# Side-chain changes in a minibinder against a putative Peptacetobacter toxin

The target is the putative toxin component of a toxin-antitoxin system from Peptacetobacter, and the sequence used may be a single domain of it.

Target sequence: MDVKEYVSIIKKKANTDDVFELVDYFNINVIETDLGSSTLGMYRYIKRNKFIFLNNDLEHYQKKFVLAHELGHAILHSDLNCFFLEKKTLYLKNKFEIEANKFAVELLVSDDDLKELEGYTIEQMSAILNIPSDLLKYKFK

Starting binder, 71 residues: MTREEMREKLSKKLSNEEKRIRFIKRAAKRPSELFLVVIAYLDGEITIDEAFAILEANEELMEQFKSILEQ

Predicted starting complex, target first:
């Protein structure tokens, strides 16, 4: 099942497209904390509990995207030990990050949003939607 | 406080789901250097002895760790 289909299913199951409501629906512990200067967020699975940590210095619009990205890990990669996979290969880590980014973009940007912006450049859409242009490209291939 | 005493107190703080979540929230209120060591241990990235070695190299972090063990 591809990422776009998963996003559609979970929105319908939870009856919401709001990422803050989705994390509550899935019983994910969201904690804002100081993660240092190089980490925006992280997902951890600790003793059968799901945690998303958000760096507390994020701008509000960044928080929404970072939370959606980490929710992607919680949904698509929930049974995987990310520490174990990082020891195996860099390729597998990159694949999971790509999937989490695609999850976040599909969650935050609907096909109807794109129809309303028909005719705009990707850079213009990026500014309007507050999504990095490199990530918006996932909607167009 | 010895490593054995710390290990015992930590084991008690992590003994059930409610206590683990509470401990993580307390660690999350501390500087990122301590919080990230705690999460690395809980996540299985480092062993308890590796975590103690990191904390023993920084007296301020060790004092903050002992503080959350006493809460």
């Amino acid at each position: 099942m591809d990422v776009k289909e998963y996003v559609s299913i979970i929105k319908k199951k939870a009856n919401t497209d709001d990422v803050f409501e989705l994390v509550d629906y899935f019983n994910i512990n969201v904690i804002e904390t100081d993660l240092g200067s190089s980490t925006l967020g992280m997902y951890r699975y600790i003793k059968r509990n799901k945690f998303i940590f958000l760096n507390n210095d994020l701008e509000h619009y960044q928080k929404k995207f970072v939370l959606a990205h980490e929710l992607g890990h919680a949904i698509l990669h929930s049974d995987l030990n990310c520490f174990f996979l990082e020891k195996k290969t860099l390729y597998l880590k990159n694949k999971f990050e790509i999937e989490a980014n695609k999850f976040a973009v599909e969650l935050l940007v609907s096909d109807d949003d794109l129809k309303e912006l028909e005719g705009y450049t990707i850079e213009q859409m990026s500014a309007i939607l507050n999504i990095p242009s490199d990530l918006l490209k996932y909607k167009f291939k | 406080m010895t490593r054995e005493e710390m290990r015992e107190k930590l084991s008690k703080k992590l003994s059930n789901e409610e206590k683990r979540i509470r401990f993580i929230k307390r660690a999350a209120k501390r500087p990122s250097e301590l919080f990230l060591v705690v999460i690395a241990y809980l996540d299985g990235e480092i062993t308890i002895d590796e975590a103690f070695a990191i904390l023993e190299a920084n007296e301020e972090l060790m004092e903050q760790f002992k503080s959350i063990l006493e809460q």

The site is a set of target strands bearing I31, T33, M42, R44, I46, F51 and F53, bordered by loop residues such as D34, L35 and K47. The binder meets it mainly with helices 2 and 3. All structures and binding effects here are model predictions, and experiments might show otherwise. Each variant is compared with the working design, the best one up to that point, and every change is in the binder.

## Helices 2 and 3 across the strands

The predicted outcome of I24V for engagement of the target is a loss. In helix 2, both isoleucine and valine rest on the target's F51 and F53, and the variant even adds a hydrogen bond from binder R20 to target N49. The contacts do not explain the loss, though the shorter valine may fill the space less well.

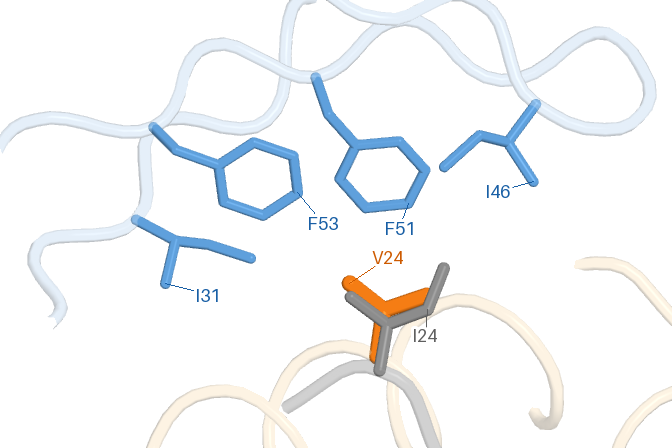
I24V near target I46, F51 and F53, with the old side chain gray, the new one orange and target residues blue. The close-ups each come from a single predicted structure, whose polar contacts are dashed; the text goes by what most predictions agree on, which may be fewer bonds.

The model says S32N greatly weakens the interface. The serine, in helix 3, sits against the target's loop residues D34 and L35. With asparagine, the binder finds no reliable placement, which suggests little room beside this loop.

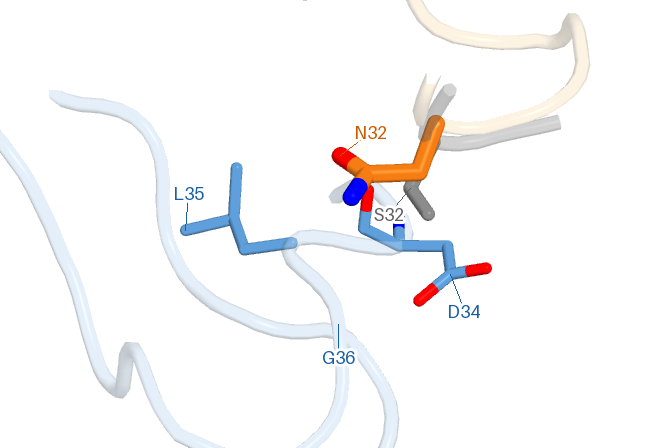
S32N beside target D34, L35 and G36.

Carrying I39V and D43K, the binder is predicted to be severely impaired, and its position becomes uncertain. I39 had lain against target M42, R44 and F53, while D43 formed a salt bridge with R44. Valine removes hydrophobic bulk and lysine brings a positive charge toward arginine, so either could be responsible. The starting binder remains the working design.

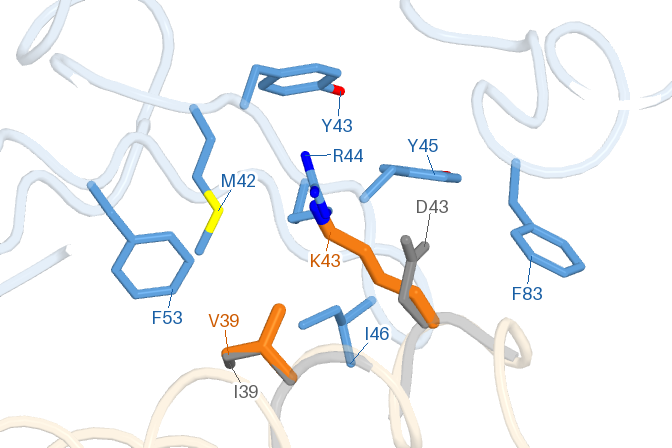
I39V and D43K laid onto the earlier pose, near target M42, R44, I46 and F53.

## Helix 2 and the edge at target R48 and N49

For E17D, the predicted outcome is an improvement. The glutamate hydrogen-bonded to target N49. Aspartate stays against N49 and forms a salt bridge with target R48, while binder I21 also reaches N49. The shorter acid may suit this polar, positively charged edge better, and E17D enters the working design.

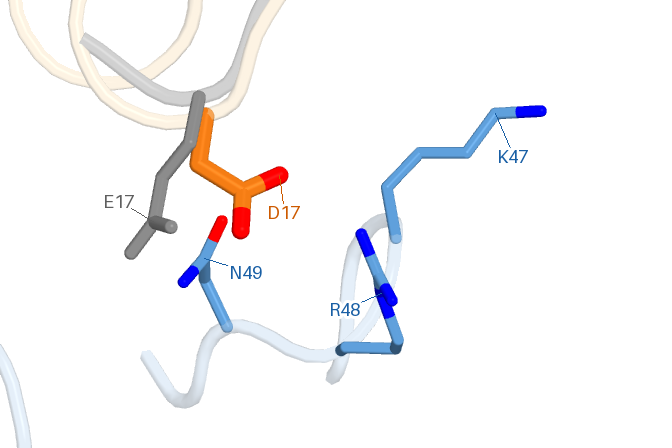
E17D with target K47, R48 and N49.

According to the model, D17F with I39R weakens the interface drastically. The binder adopts a different pose, in which neither new residue holds a lasting contact. Phenylalanine cannot pair with target R48, and arginine puts a charge where isoleucine met M42 and F53, beside the like-charged R44. Their effects cannot be separated, and both are dropped.

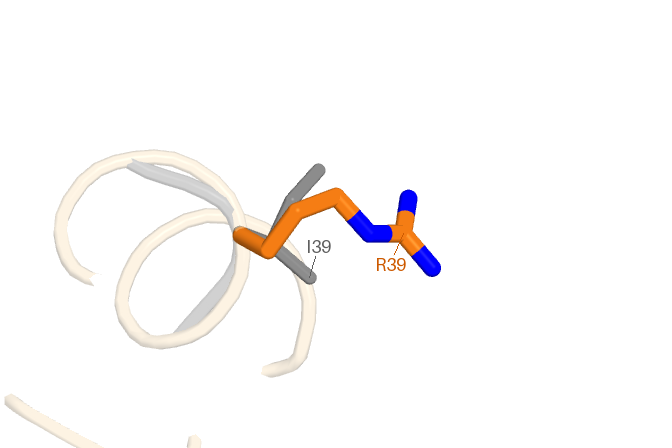
I39R, with the old binder laid onto the new pose and no target residue near enough to draw.

With R26L, the binder is essentially unchanged in predicted binding, and the change is not kept. Neither side chain at this helix 2 position engages the target consistently. The salt bridge from binder D17 to target R48 and the contact of binder I21 with N49 both disappear, so neither seems indispensable.

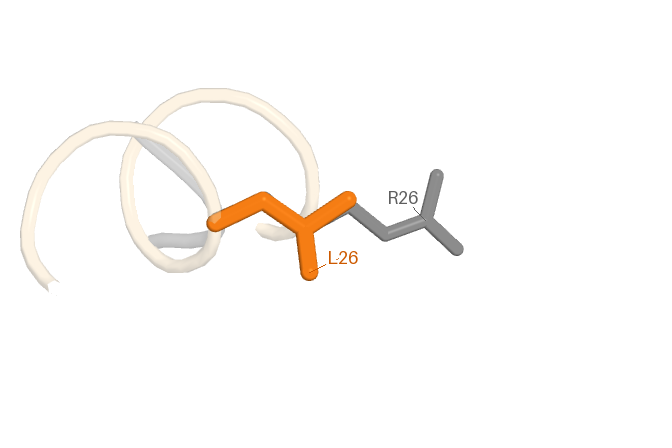
R26L, with no target residue near enough to draw.

## The target's L35 loop and aromatic patch

The computed outcome of S32N, now in the design containing D17, is a loss. This time the asparagine can be placed against target D34, but it gives up the serine's contact with L35. This again suggests that the smaller residue fits better.

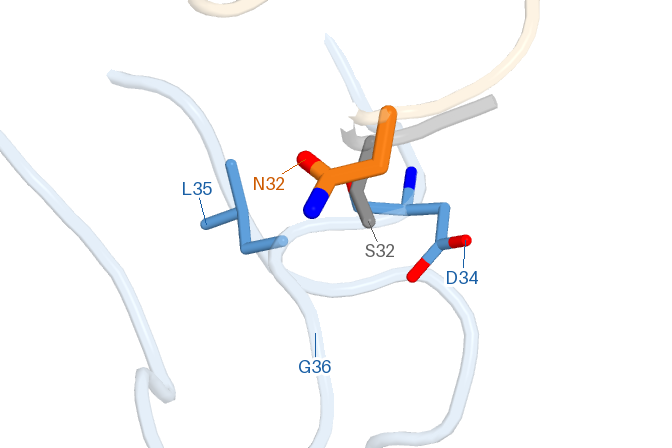
S32N next to target D34, L35 and G36.

The model indicates that I24Y sharply weakens the interface, leaving no dependable pose. Tyrosine is probably too bulky for the space isoleucine occupies against target F51 and F53. Since valine also fares worse, the position appears sensitive to size in both directions.

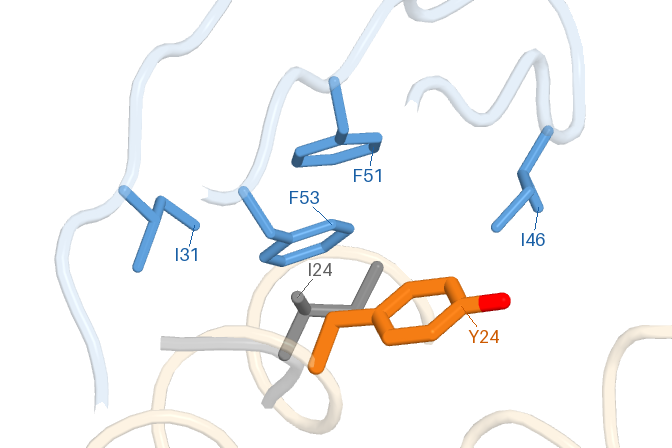
I24Y among target I31, I46, F51 and F53.

Bearing F35A, the binder is expected to be heavily impaired, and the model cannot place it with confidence. The phenylalanine in helix 3 spans target T33, L35, M42 and F53. Alanine's methyl group cannot cover that largely nonpolar surface, so the ring is likely a central anchor. The working design still carries only E17D.

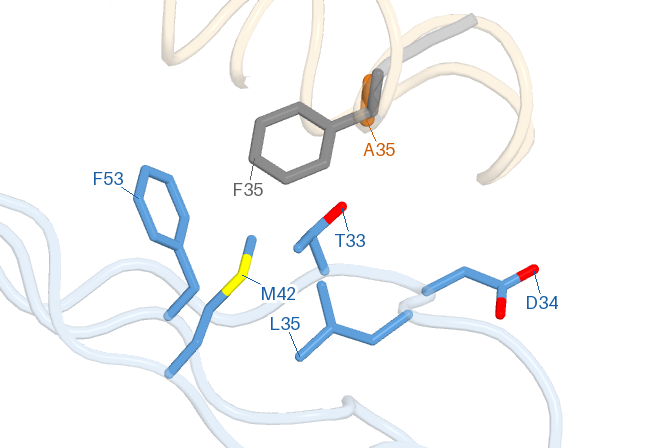
F35A with target T33, L35, M42 and F53.

## The flanks of the hydrophobic surface

The predicted result of R20L with A28Q is a large loss. In helix 2, leucine keeps the arginine's contact with target K47 and adds I46 and F51. Glutamine retains the alanine's backbone hydrogen bond to target T33 and lies against I31 and T33. Binder D17 trades its R48 salt bridge for a hydrogen bond to N49, and I21 leaves N49. These contacts do not account for so large a loss, and the variant, which is discarded, isolates neither change.

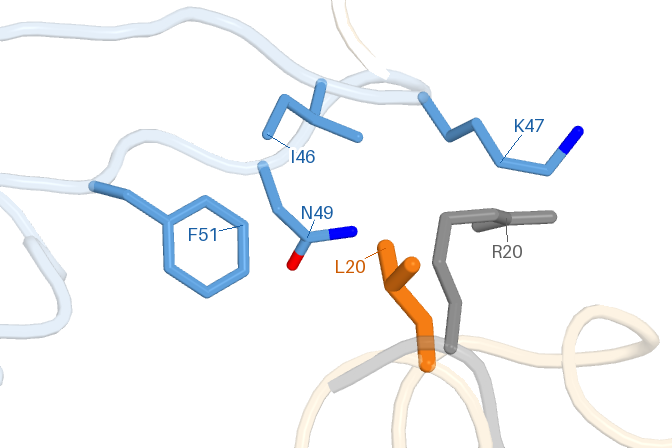
R20L near target I46, K47, N49 and F51.

In the model, D17S with L36M weakens the interface. Serine only grazes target R48 and N49, without the aspartate's salt bridge. In helix 3, methionine settles on target M42, which leucine only brushed. The added packing may fail to offset the looser polar edge, but neither change is tested alone or kept.

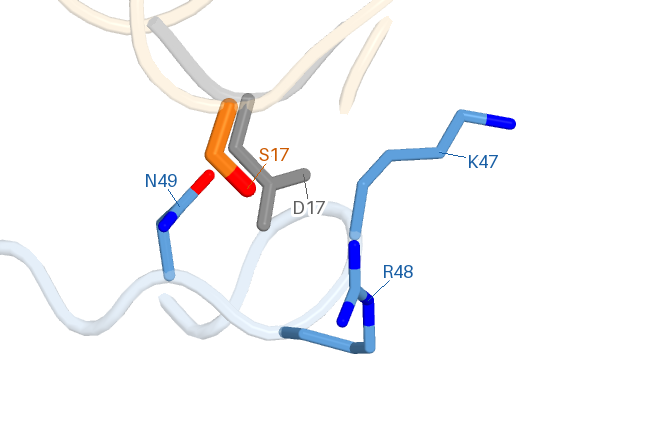
D17S with target K47, R48 and N49.

Carrying L36Y, the binder is about the same in predicted binding. Where leucine made marginal contact, tyrosine rests on target L35 and M42 and hydrogen-bonds to the L35 backbone. Binder S32, however, loses its contact with L35, so gain and loss may cancel. Leucine stays.

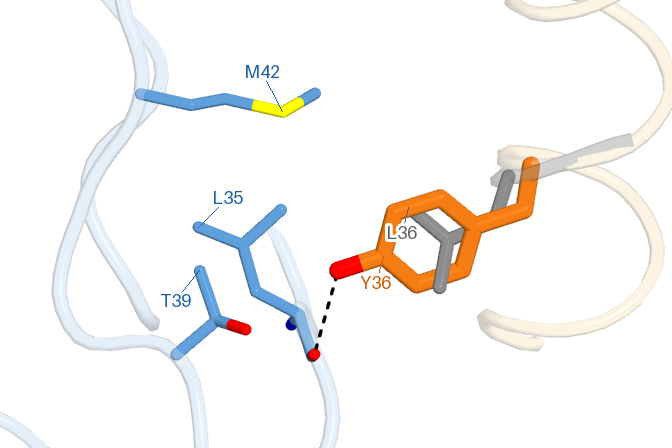
L36Y beside target L35, T39 and M42.

## Helix 3 and the loop that follows it

The modelled outcome of G44F is no appreciable change, and it is not adopted. The loop glycine has no stable contact, and phenylalanine only skims target F83, apparently too lightly to benefit from burying its ring.

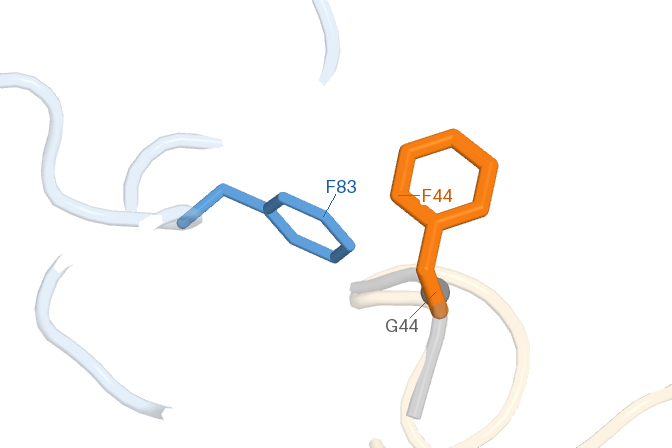
G44F near target F83.

The model says S32D severely weakens the interface, and it gives no trustworthy pose. Like asparagine, aspartate is larger than the serine that fits against target D34 and L35. Its negative charge may also be repelled by D34.

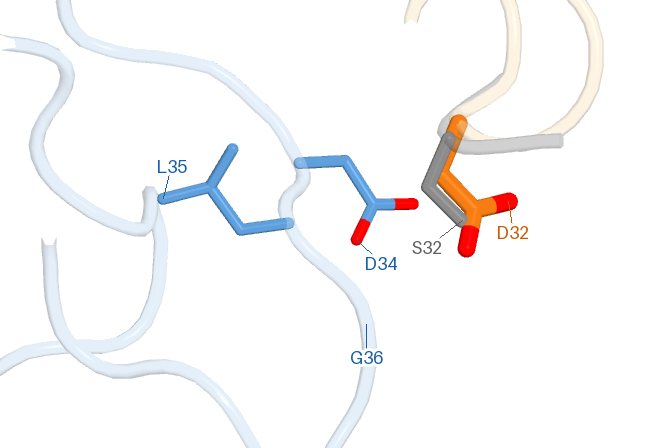
S32D beside target D34, L35 and G36.

With E45D and M62L, the binder is predicted to be impaired, so both are set aside. Neither loop position 45 nor position 62 in helix 5 keeps a regular contact with the target, before or after. The contacts offer no explanation.

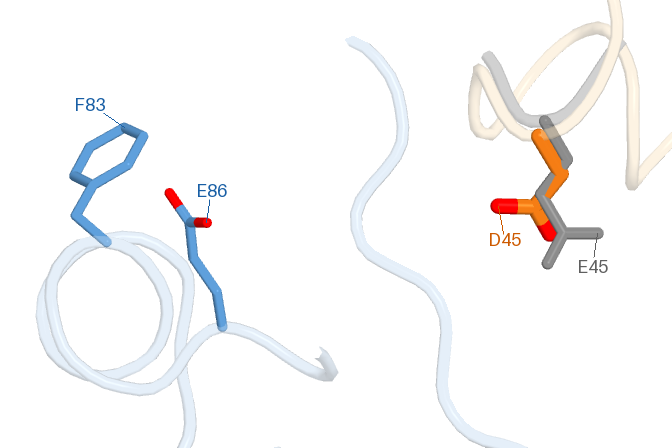
E45D with target F83 and E86.

## The target strand bearing R44 and I46

The predicted outcome of R20N with D43A is an improvement. Asparagine has only slight contact with target K47, where arginine had rested. Alanine gives up the aspartate's salt bridge but lies against target R44 and makes a backbone hydrogen bond to N81. Binder E45 takes over the pairing with R44, I24 gains target I46 and A28 packs against T33, while I21 loses N49. The binder may seat more closely, although neither change can be credited alone. Both join the working design.

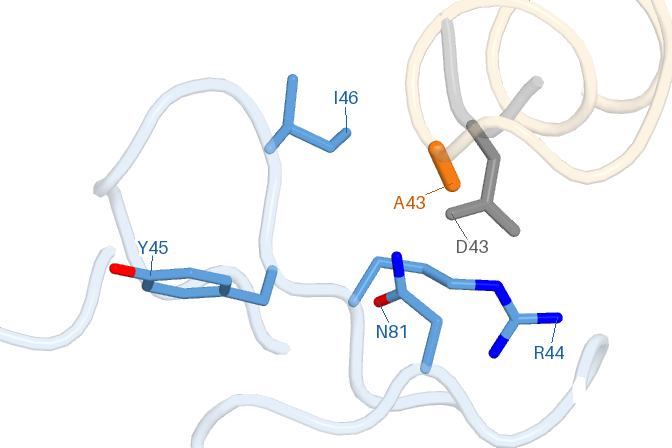
D43A with target R44, Y45, I46 and N81.

The model finds that N20L strengthens the interface, and it is retained. In place of asparagine's glancing contact with target K47, leucine lies against I46, N49 and F51, though binder I24 no longer reaches I46. Leucine plausibly extends the hydrophobic contact. This casts suspicion on A28Q in the earlier pairing with L20, but that variant also had D43, so the comparison is not clean.

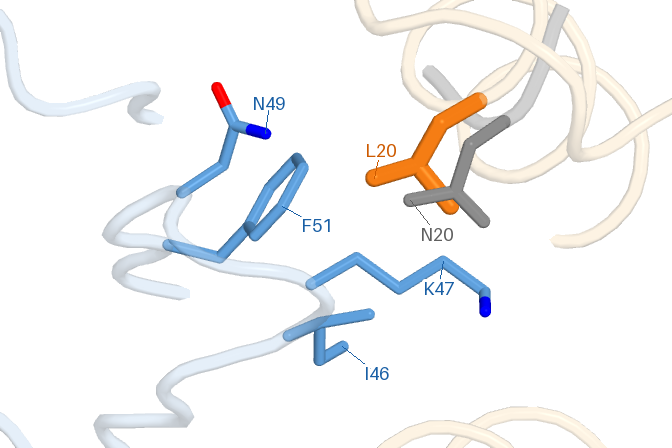
N20L with target I46, K47, N49 and F51.

## The complete interface

This last variant is the best overall. It differs from the start by E17D, R20L and D43A, is predicted to bind far better, and has a confidently modelled interface.

Final binder: MTREEMREKLSKKLSNDEKLIRFIKRAAKRPSELFLVVIAYLAGEITIDEAFAILEANEELMEQFKSILEQ

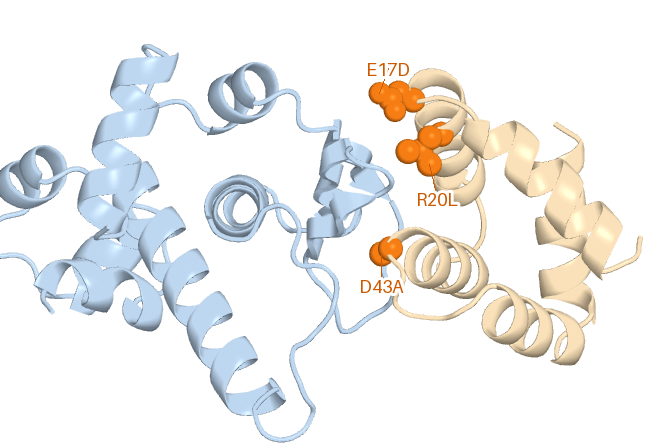
The final complex, with the target pale blue, the binder pale orange and side chains that differ from the start as orange spheres.

The predictions favor a hydrophobic binder face with closely matched side-chain sizes. Helix 2 supplies leucine at 20 against target I46 and F51, and isoleucine at 24 against F51 and F53. Helix 3 supplies a large ring at 35 over target T33, L35 and F53. Its I39, on target M42 and F53, is also worth preserving, although it is only ever changed in pairs.

At the margins, the predictions favor short side chains. Serine suits position 32 beside target D34 and L35, and aspartate suits 17, where it ends up hydrogen-bonded to target N49. Alanines at 28 and 43, neither tested alone, accompany backbone hydrogen bonds to target T33 and N81, with binder E45 pairing with target R44.

The changes to avoid are valine or tyrosine at 24, asparagine or aspartate at 32, and alanine at 35. Positive charges at 39 or 43 and glutamine at 28 are suspect on the evidence of paired changes only. The substitutions tried singly at 26, 36 and 44 offer no predicted advantage.